The target is ferrous iron transport protein A, a small bacterial protein, and the binder is a nanobody of 113 residues.

Target sequence: MEGRVVLLNGDMVGVRLNDSSYSVFRMIDQLKQVPVEIGDSFIGSLSTTGPQLLLHCRTQQWVEVRIKLARSQIAAKTKRFIRSSTPRLAH

Starting nanobody: DVQLQASGGGSVQAGGSLRLSCVASQNLSAFFYLGWYRQVPGSQRERVALIYGDFKILAGSVEGRFTISRDNAKNSIYLQMNNLKPEDSAVYYCRAVSDGIYWGQGTQVTVSS

Predicted complex (target, then binder):
Amino acid sequence: MEGRVVLLNGDMVGVRLNDSSYSVFRMIDQLKQVPVEIGDSFIGSLSTTGPQLLLHCRTQQWVEVRIKLARSQIAAKTKRFIRSSTPRLAH
Amino acid sequence: DVQLQASGGGSVQAGGSLRLSCVASQNLSAFFYLGWYRQVPGSQRERVALIYGDFKILAGSVEGRFTISRDNAKNSIYLQMNNLKPEDSAVYYCRAVSDGIYWGQGTQVTVSS
């Protein structure tokens, strides 16, 4: 499954999926920062909440993520979810 | 409170082998990601190997030479390092991720030519 990045807020990433739905994931703290940009593609299990491992296509790097919102049909809900960042993983 | 204890480092000649071990204080099923990282002085830690469920990833520079594995009964993950090269010299750290991110102490690997 492929998702194209349409929204970014810090470590939160919103993607549009092939079925025109939206998912939101948080990137888990990466020692080497993956430079995510609008228009980038991710491949993986984007429609299942919880911990996932996604391929960032432009850099070919595997990214540890937590899917927070899966297959939302409502763009406004996706934007609201990203703006209202959930607490990050405890250090 | 998760604790990880890494061991198995040492000095070897190029072409040699080492096996690193990391023992967790909890069942490995508590973790979503299990892995090995390494760091040379002056550089960032870099991922060497990762286990995610049944999926395993190796860094391109070690693919075909290193193998990551787990033993759930011993709460342990391993890094088998074969055909070692001087550029593999580094401090190696195990890492486990659940609700938090946990690191083991480093174990030094030194490969002499």

The site combines target strands, bearing Pro51, Gln52, Leu53, Trp62, Glu64, Val65 and Arg66, with a loop bearing Ile28, Asp29 and Leu31. The nanobody meets it with its binding loops (CDR1, CDR2 and CDR3) and part of its framework. Numbering runs sequentially along each chain rather than by an antibody scheme.

All structures and effects on binding here are a model's predictions, plausible perhaps but never measured. Every swap is in the nanobody, and each variant is built on the running best and compared with it.

Q: What happens to the starting design with Leu50 to Val in CDR2 and Ser98 to Asp in CDR3?

A: The pair is predicted to be very harmful. Leu50 rests against target Leu53, and the backbone of Ser98 hydrogen-bonds to target Arg66, but the variant has no reliable placement. The shorter valine may fall short of Leu53, though either swap could be responsible.

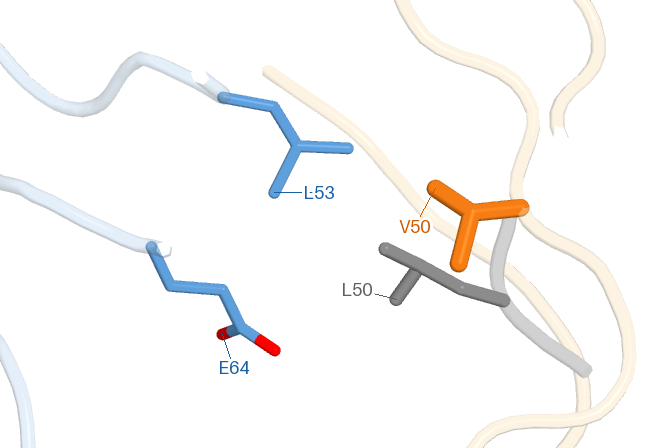
Leu50 to Val near target Leu53 and Glu64, with the old side chain gray, the new one orange and target residues blue. These views use one predicted model apiece and draw its polar contacts as dashes; the text follows the consensus of the predictions, so the two can differ.

Q: What about Ile57 to Leu in CDR2 with Arg95 to Gln in CDR3?

A: These swaps are predicted to be very harmful, leaving the binding mode uncertain. Ile57 lies against target Trp62, and Arg95 forms a salt bridge with target Glu64. Neutral glutamine cannot make that bridge, a plausible cost, while leucine changes the shape offered to Trp62.

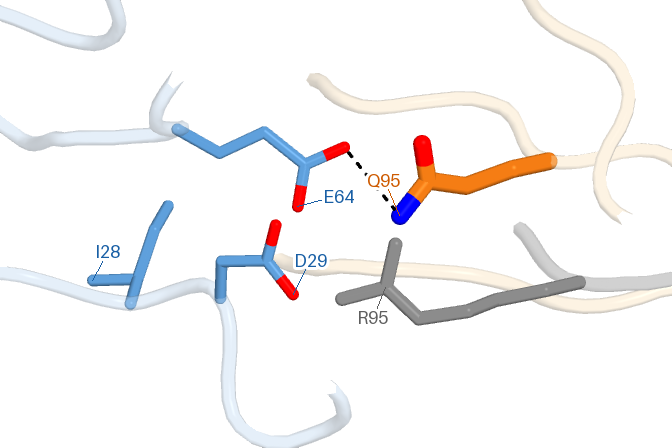
Arg95 to Gln near target Ile28, Asp29 and Glu64.

Q: How does Leu50 to Tyr fare with Arg95 to Ser?

A: Severe harm is predicted, and no dependable complex emerges. A bulky ring replaces the leucine beside target Leu53, and a short, uncharged side chain replaces the partner of target Glu64. Crowding and lost charge pairing are both possible causes.

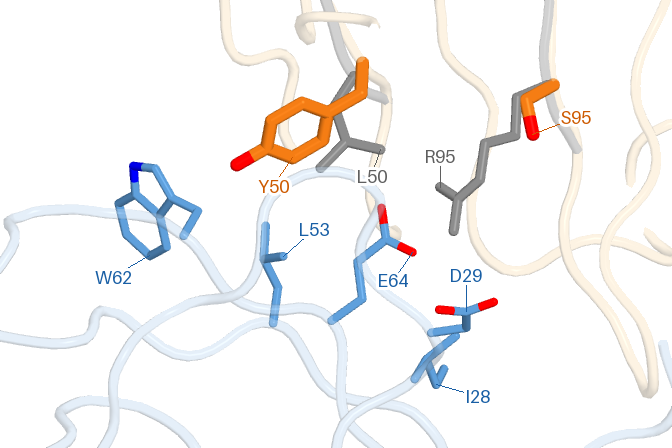
Leu50 to Tyr and Arg95 to Ser, laid onto the earlier design's pose, near target Ile28, Asp29, Leu53, Trp62 and Glu64.

Q: Suppose Ile57 and Ser98 both become Tyr?

A: This is predicted to be very harmful, and the nanobody finds no settled position. Tyrosine may be too large for the place Ile57 fills beside target Trp62. Ser98 binds target Arg66 through its backbone, so any cost there would probably come from crowding or altered loop shape.

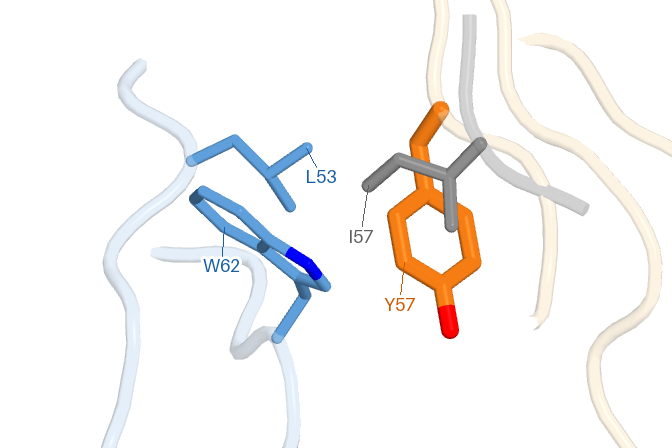
Ile57 to Tyr near target Leu53 and Trp62.

Q: What follows from Tyr52 to Leu in CDR2 and Gly100 to Leu in CDR3?

A: The variant is predicted to be strongly harmful to binding and cannot be placed with confidence. Tyr52 covers target Pro51, Gln52 and Leu53, hydrogen-bonding to Gln52 and the Pro51 backbone. Leucine has neither its flat ring nor its hydroxyl. Gly100 has no steady contact, but its flexibility may help the loop bend.

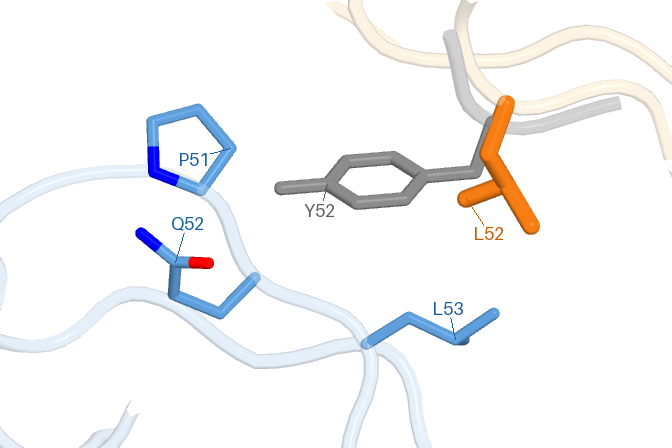
Tyr52 to Leu, laid onto the earlier design's pose, near target Pro51, Gln52 and Leu53.

Q: What is the effect of Ile57 to Trp with Ile101 to Arg in CDR3?

A: It is predicted to be very harmful, with no trustworthy arrangement of the chains. Ile57 contacts target Trp62, and Ile101 contacts target Ile28 and Asp29. Arginine might in principle pair with Asp29, but these compact hydrophobic side chains seem to fit better than their larger replacements.

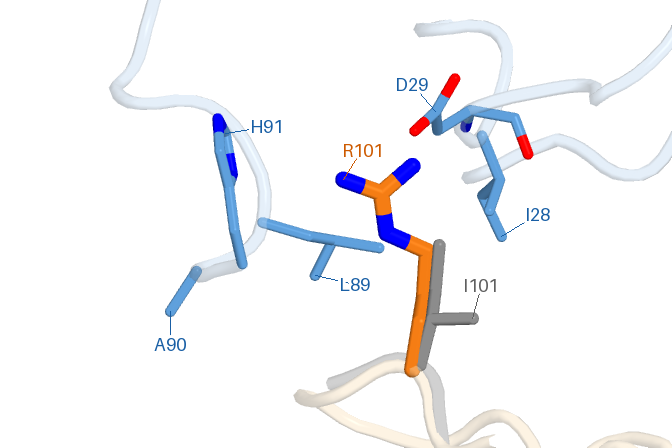
Ile101 to Arg, laid onto the earlier design's pose, near target Ile28, Asp29, Leu89, Ala90 and His91.

Q: How do Gly53 to Arg and Ile57 to Val, both in CDR2, turn out?

A: They are predicted to be helpful, and both enter the running best. The smaller Val57 keeps the contact with target Trp62, while Arg53 just grazes target Pro51, where glycine had no steady contact. Binder Ile101 gains contact with target Gln30, but binder Arg47 loses its salt bridge to Glu64. These shifts do not clearly explain the gain.

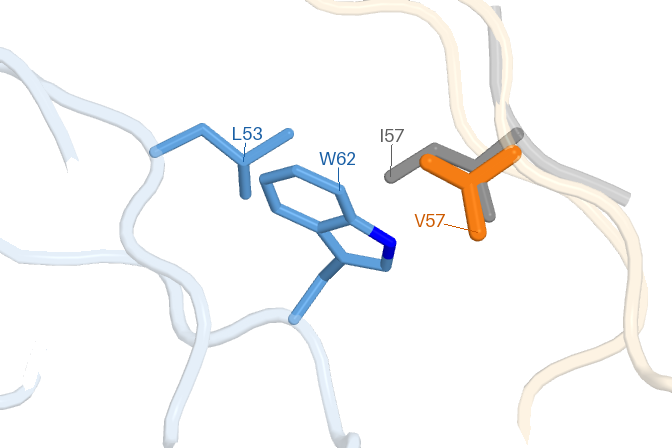
Ile57 to Val near target Leu53 and Trp62.

Q: What comes of Tyr33 to Phe in CDR1 with Phe55 to Met in CDR2?

A: The combination is predicted to be helpful and is carried forward. Phe33 gives up tyrosine's hydrogen bonds to the backbone of target Gln52 and Val65, keeps its packing against Ile28, Pro51, Gln52 and Glu64, and adds Leu53. Met55 retains target Trp62 but leaves Leu53.

Binder Arg47 regains its bridge to Glu64 and Arg95 adds one to Asp29, while Ile101 loses Gln30. Better ring seating or the added charge pairing could account for the benefit.

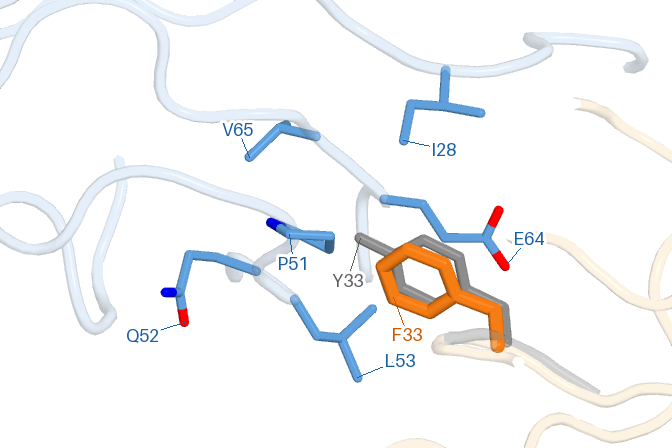
Tyr33 to Phe near target Ile28, Pro51, Gln52, Leu53, Glu64 and Val65.

Q: And Ala30 to Asp in CDR1 with Ile101 to Val?

A: These are predicted to be harmless but bring no clear gain, so neither is kept. Binder position 30 has no steady contact before or after. Val101 only brushes target Ile28 and His91, where isoleucine sat firmly against Ile28. The backbone of binder Asp99 gains a hydrogen bond to Arg66, perhaps offsetting this and the packing lost by Arg47 and Arg95.

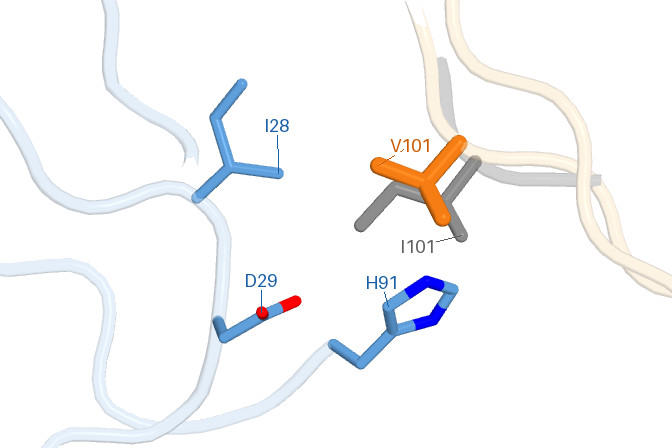
Ile101 to Val near target Ile28, Asp29 and His91.

Q: What does Tyr52 to Val do alongside Arg95 to Tyr?

A: The prediction is that it is very harmful, and the pose becomes unreliable. Valine offers little to replace the ring over target Gln52 and Leu53, and tyrosine cannot reproduce the salt bridges from Arg95 to target Asp29 and Glu64.

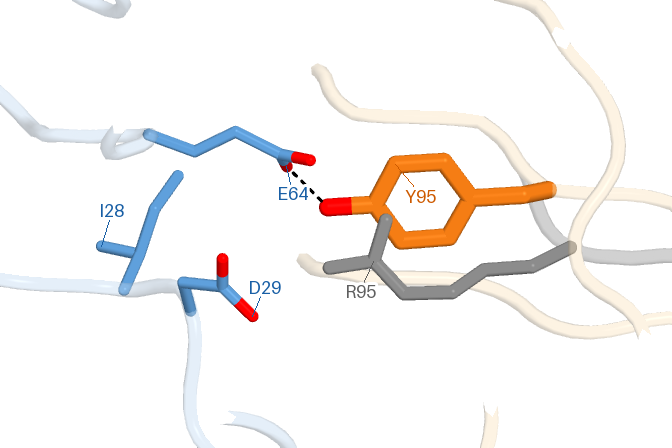
Arg95 to Tyr near target Ile28, Asp29 and Glu64.

Q: What if Phe32 in CDR1 becomes Met and Arg95 becomes Lys?

A: The variant is predicted to be harmful. Met32 still touches target Pro51, and Lys95 keeps the bridge to Glu64 but loses Asp29. Binder Tyr37 and Arg53 gain hydrogen bonds, yet Tyr52 loses its bond to the Pro51 backbone, Arg47 its packing with Trp62, and Trp103 its contact with Leu31. Arginine's broad charged group, or the ring at 32, may hold the interface together better.

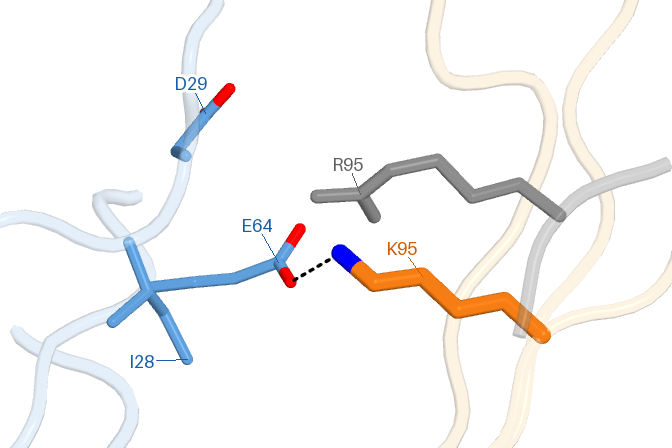
Arg95 to Lys near target Ile28, Asp29 and Glu64.

Q: How does Tyr52 to Trp behave with Arg95 to Tyr?

A: This pairing is predicted to be harmful. Trp52 stays against target Gln52 and Leu53 but lacks tyrosine's hydrogen bonds. Tyr95 touches and hydrogen-bonds to target Glu64 in place of the salt bridges, and binder Trp103 loses Leu31. The variant differs from the Val52 one only at that position and does retain a pose, suggesting that a ring there helps.

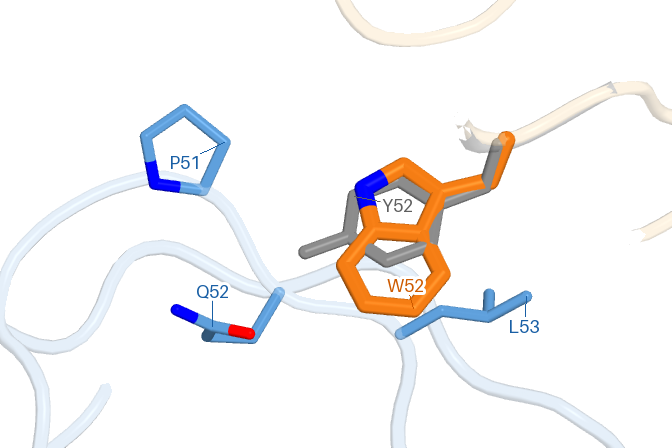
Tyr52 to Trp near target Pro51, Gln52 and Leu53.

Q: And if Arg95 to Tyr comes with Tyr52 to Ser?

A: A very harmful effect is predicted, with no convincing placement. Serine keeps a hydroxyl but has too little bulk to cover target Gln52 and Leu53. With Tyr95 held constant, tryptophan fares better than either serine or valine, which points to the value of a broad surface at binder position 52.

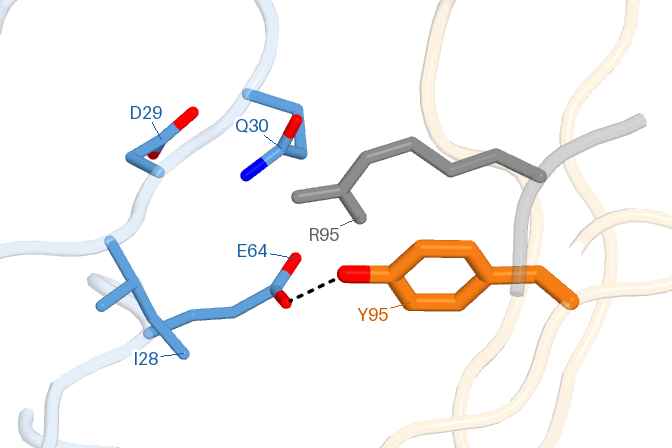
Arg95 to Tyr near target Ile28, Asp29, Gln30 and Glu64.

Q: What results from Arg53 to Trp with Asp99 to Gly in CDR3?

A: These swaps are predicted to be harmful. Arg53 is only at the fringe of target Gln52, and tryptophan makes no steady contact. Asp99 and Gly99 both just skim target Arg66. The contacts explain little, though losing a negative charge near Arg66 or loosening the loop could matter.

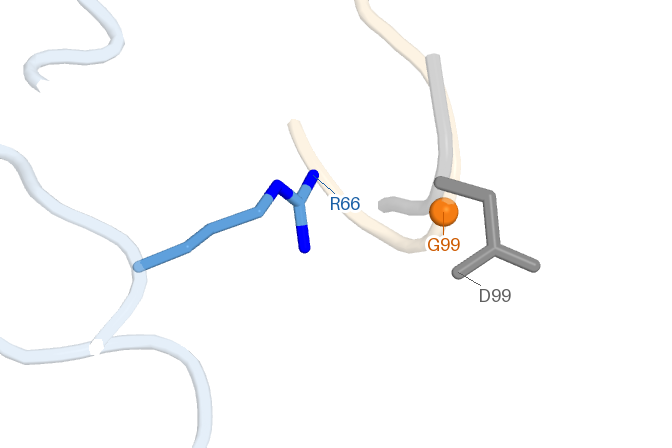
Asp99 to Gly near target Arg66.

Q: Where do Phe32 to Trp and Tyr52 to Phe lead?

A: Together they are predicted to be helpful, giving a new running best. The larger Trp32 keeps target Pro51 and also reaches Arg66. Phe52 sheds the hydrogen bonds to Pro51 and Gln52 but lies across Pro51, Gln52 and Leu53. Binder Asp99 now forms a salt bridge with Arg66, while Ser98 loses its bond to Arg66 and Arg95 loses Asp29. Wider aromatic coverage may outweigh the lost polar contacts.

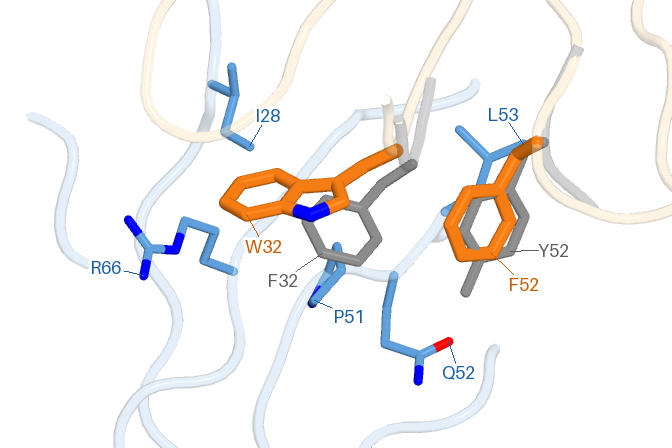
Tyr52 to Phe and Phe32 to Trp near target Ile28, Pro51, Gln52, Leu53 and Arg66.

Q: What happens with Leu50 to Tyr and Ile101 to Phe?

A: The change is predicted to be very harmful, and the binding mode is unresolved. In the running best, Leu50 sits against target Leu53 and Glu64, and Ile101 against target Ile28 and Gln30. A rigid ring may be too bulky in either place.

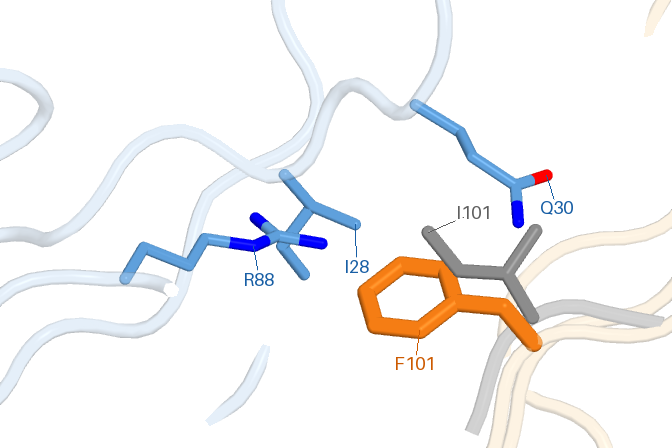
Ile101 to Phe, laid onto the earlier design's pose, near target Ile28, Gln30 and Arg88.

Q: What about Leu50 to Tyr with Val57 to Lys?

A: This too is predicted to be very harmful. Tyr50 keeps target Leu53 but trades Glu64 for Trp62. Lys57 touches Leu53 as well as Trp62, while binder Met55 loses Trp62. The larger side chains may displace methionine and bring a charge onto a hydrophobic patch. Every variant with Tyr50 has fared badly, though always with another swap present.

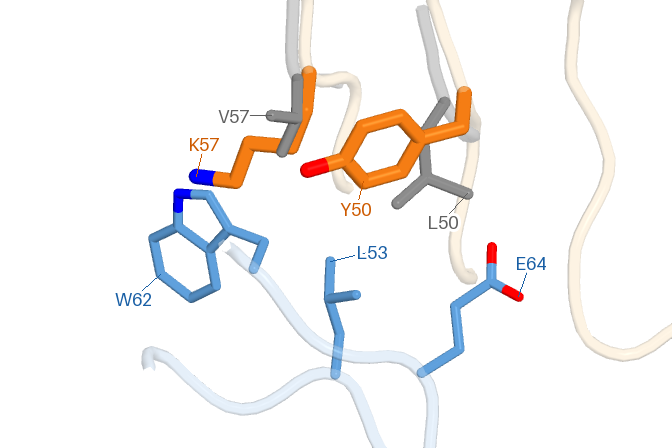
Leu50 to Tyr and Val57 to Lys near target Leu53, Trp62 and Glu64.

Q: How does Phe52 to Tyr fare with Val97 to Ala in CDR3?

A: It is predicted to be harmful. Tyr52 keeps the ring contacts and restores the hydrogen bond to the backbone of target Pro51, but Ala97 no longer reaches target Ile28 as valine does. That lost hydrophobic contact is a likely cost, although the hydroxyl may also contribute.

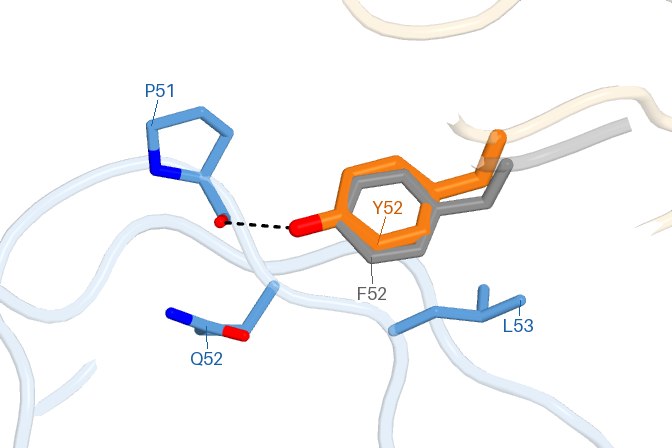
Phe52 to Tyr near target Pro51, Gln52 and Leu53.

Q: What follows from Phe33 to Tyr with Ile101 to His?

A: The pair is predicted to be very harmful. Tyr33 recovers its hydrogen bonds to the backbone of target Gln52 and Val65 and touches Ile28, but leaves Leu53. His101 keeps target Gln30 and loses Ile28. The added bonds apparently cannot make up for the altered hydrophobic packing.

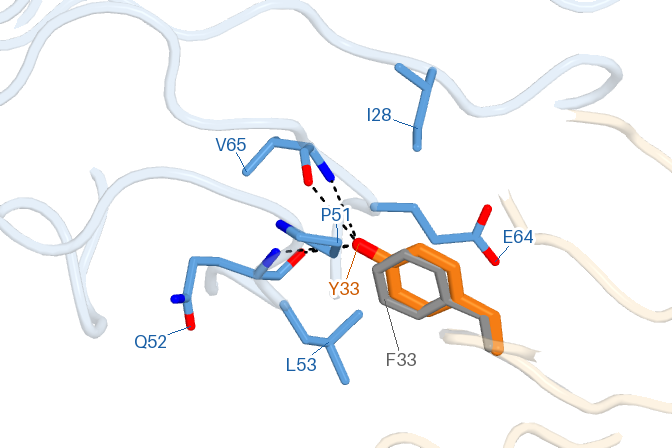
Phe33 to Tyr near target Ile28, Pro51, Gln52, Leu53, Glu64 and Val65.

The best design overall carries Phe32 to Trp, Tyr33 to Phe, Tyr52 to Phe, Gly53 to Arg, Phe55 to Met and Ile57 to Val. It is predicted to be a large improvement on the start, with a confidently modelled interface.

Final nanobody: DVQLQASGGGSVQAGGSLRLSCVASQNLSAFWFLGWYRQVPGSQRERVALIFRDMKVLAGSVEGRFTISRDNAKNSIYLQMNNLKPEDSAVYYCRAVSDGIYWGQGTQVTVSS

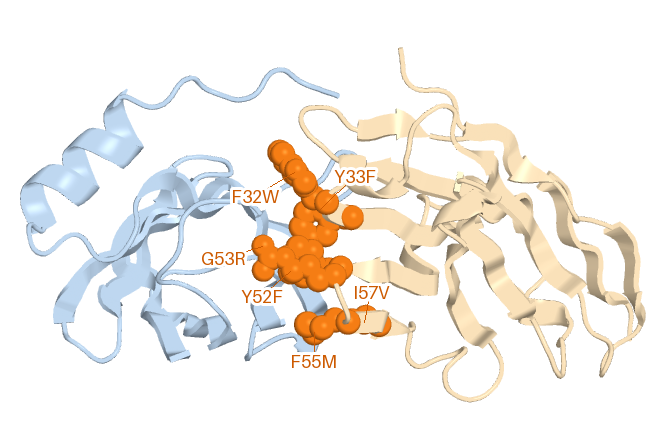
The whole final complex, with the target pale blue, the binder pale orange and side chains that differ from the start as orange spheres.

Because swaps came in pairs, most preferences at single positions are inferences. The predictions favor aromatic rings over the target's Pro51 to Leu53 strand: tryptophan at binder position 32 and phenylalanine at 33 and 52, where hydroxyl groups appear dispensable. Around target Leu53 and Trp62 they favor modest hydrophobic side chains, namely Leu50, Met55 and Val57. Binder Val97 and Ile101 cover target Ile28, while framework Tyr37, Arg45 and Trp103 surround target Leu31.

For charge, the predictions favor binder Arg95 opposite target Glu64 and Asp99 opposite Arg66; every variant replacing either does worse. They argue against small or nonaromatic residues at 52, bulky or charged ones at 57 and 101, tyrosine at 50, and trading hydrophobic fit for extra hydrogen bonds.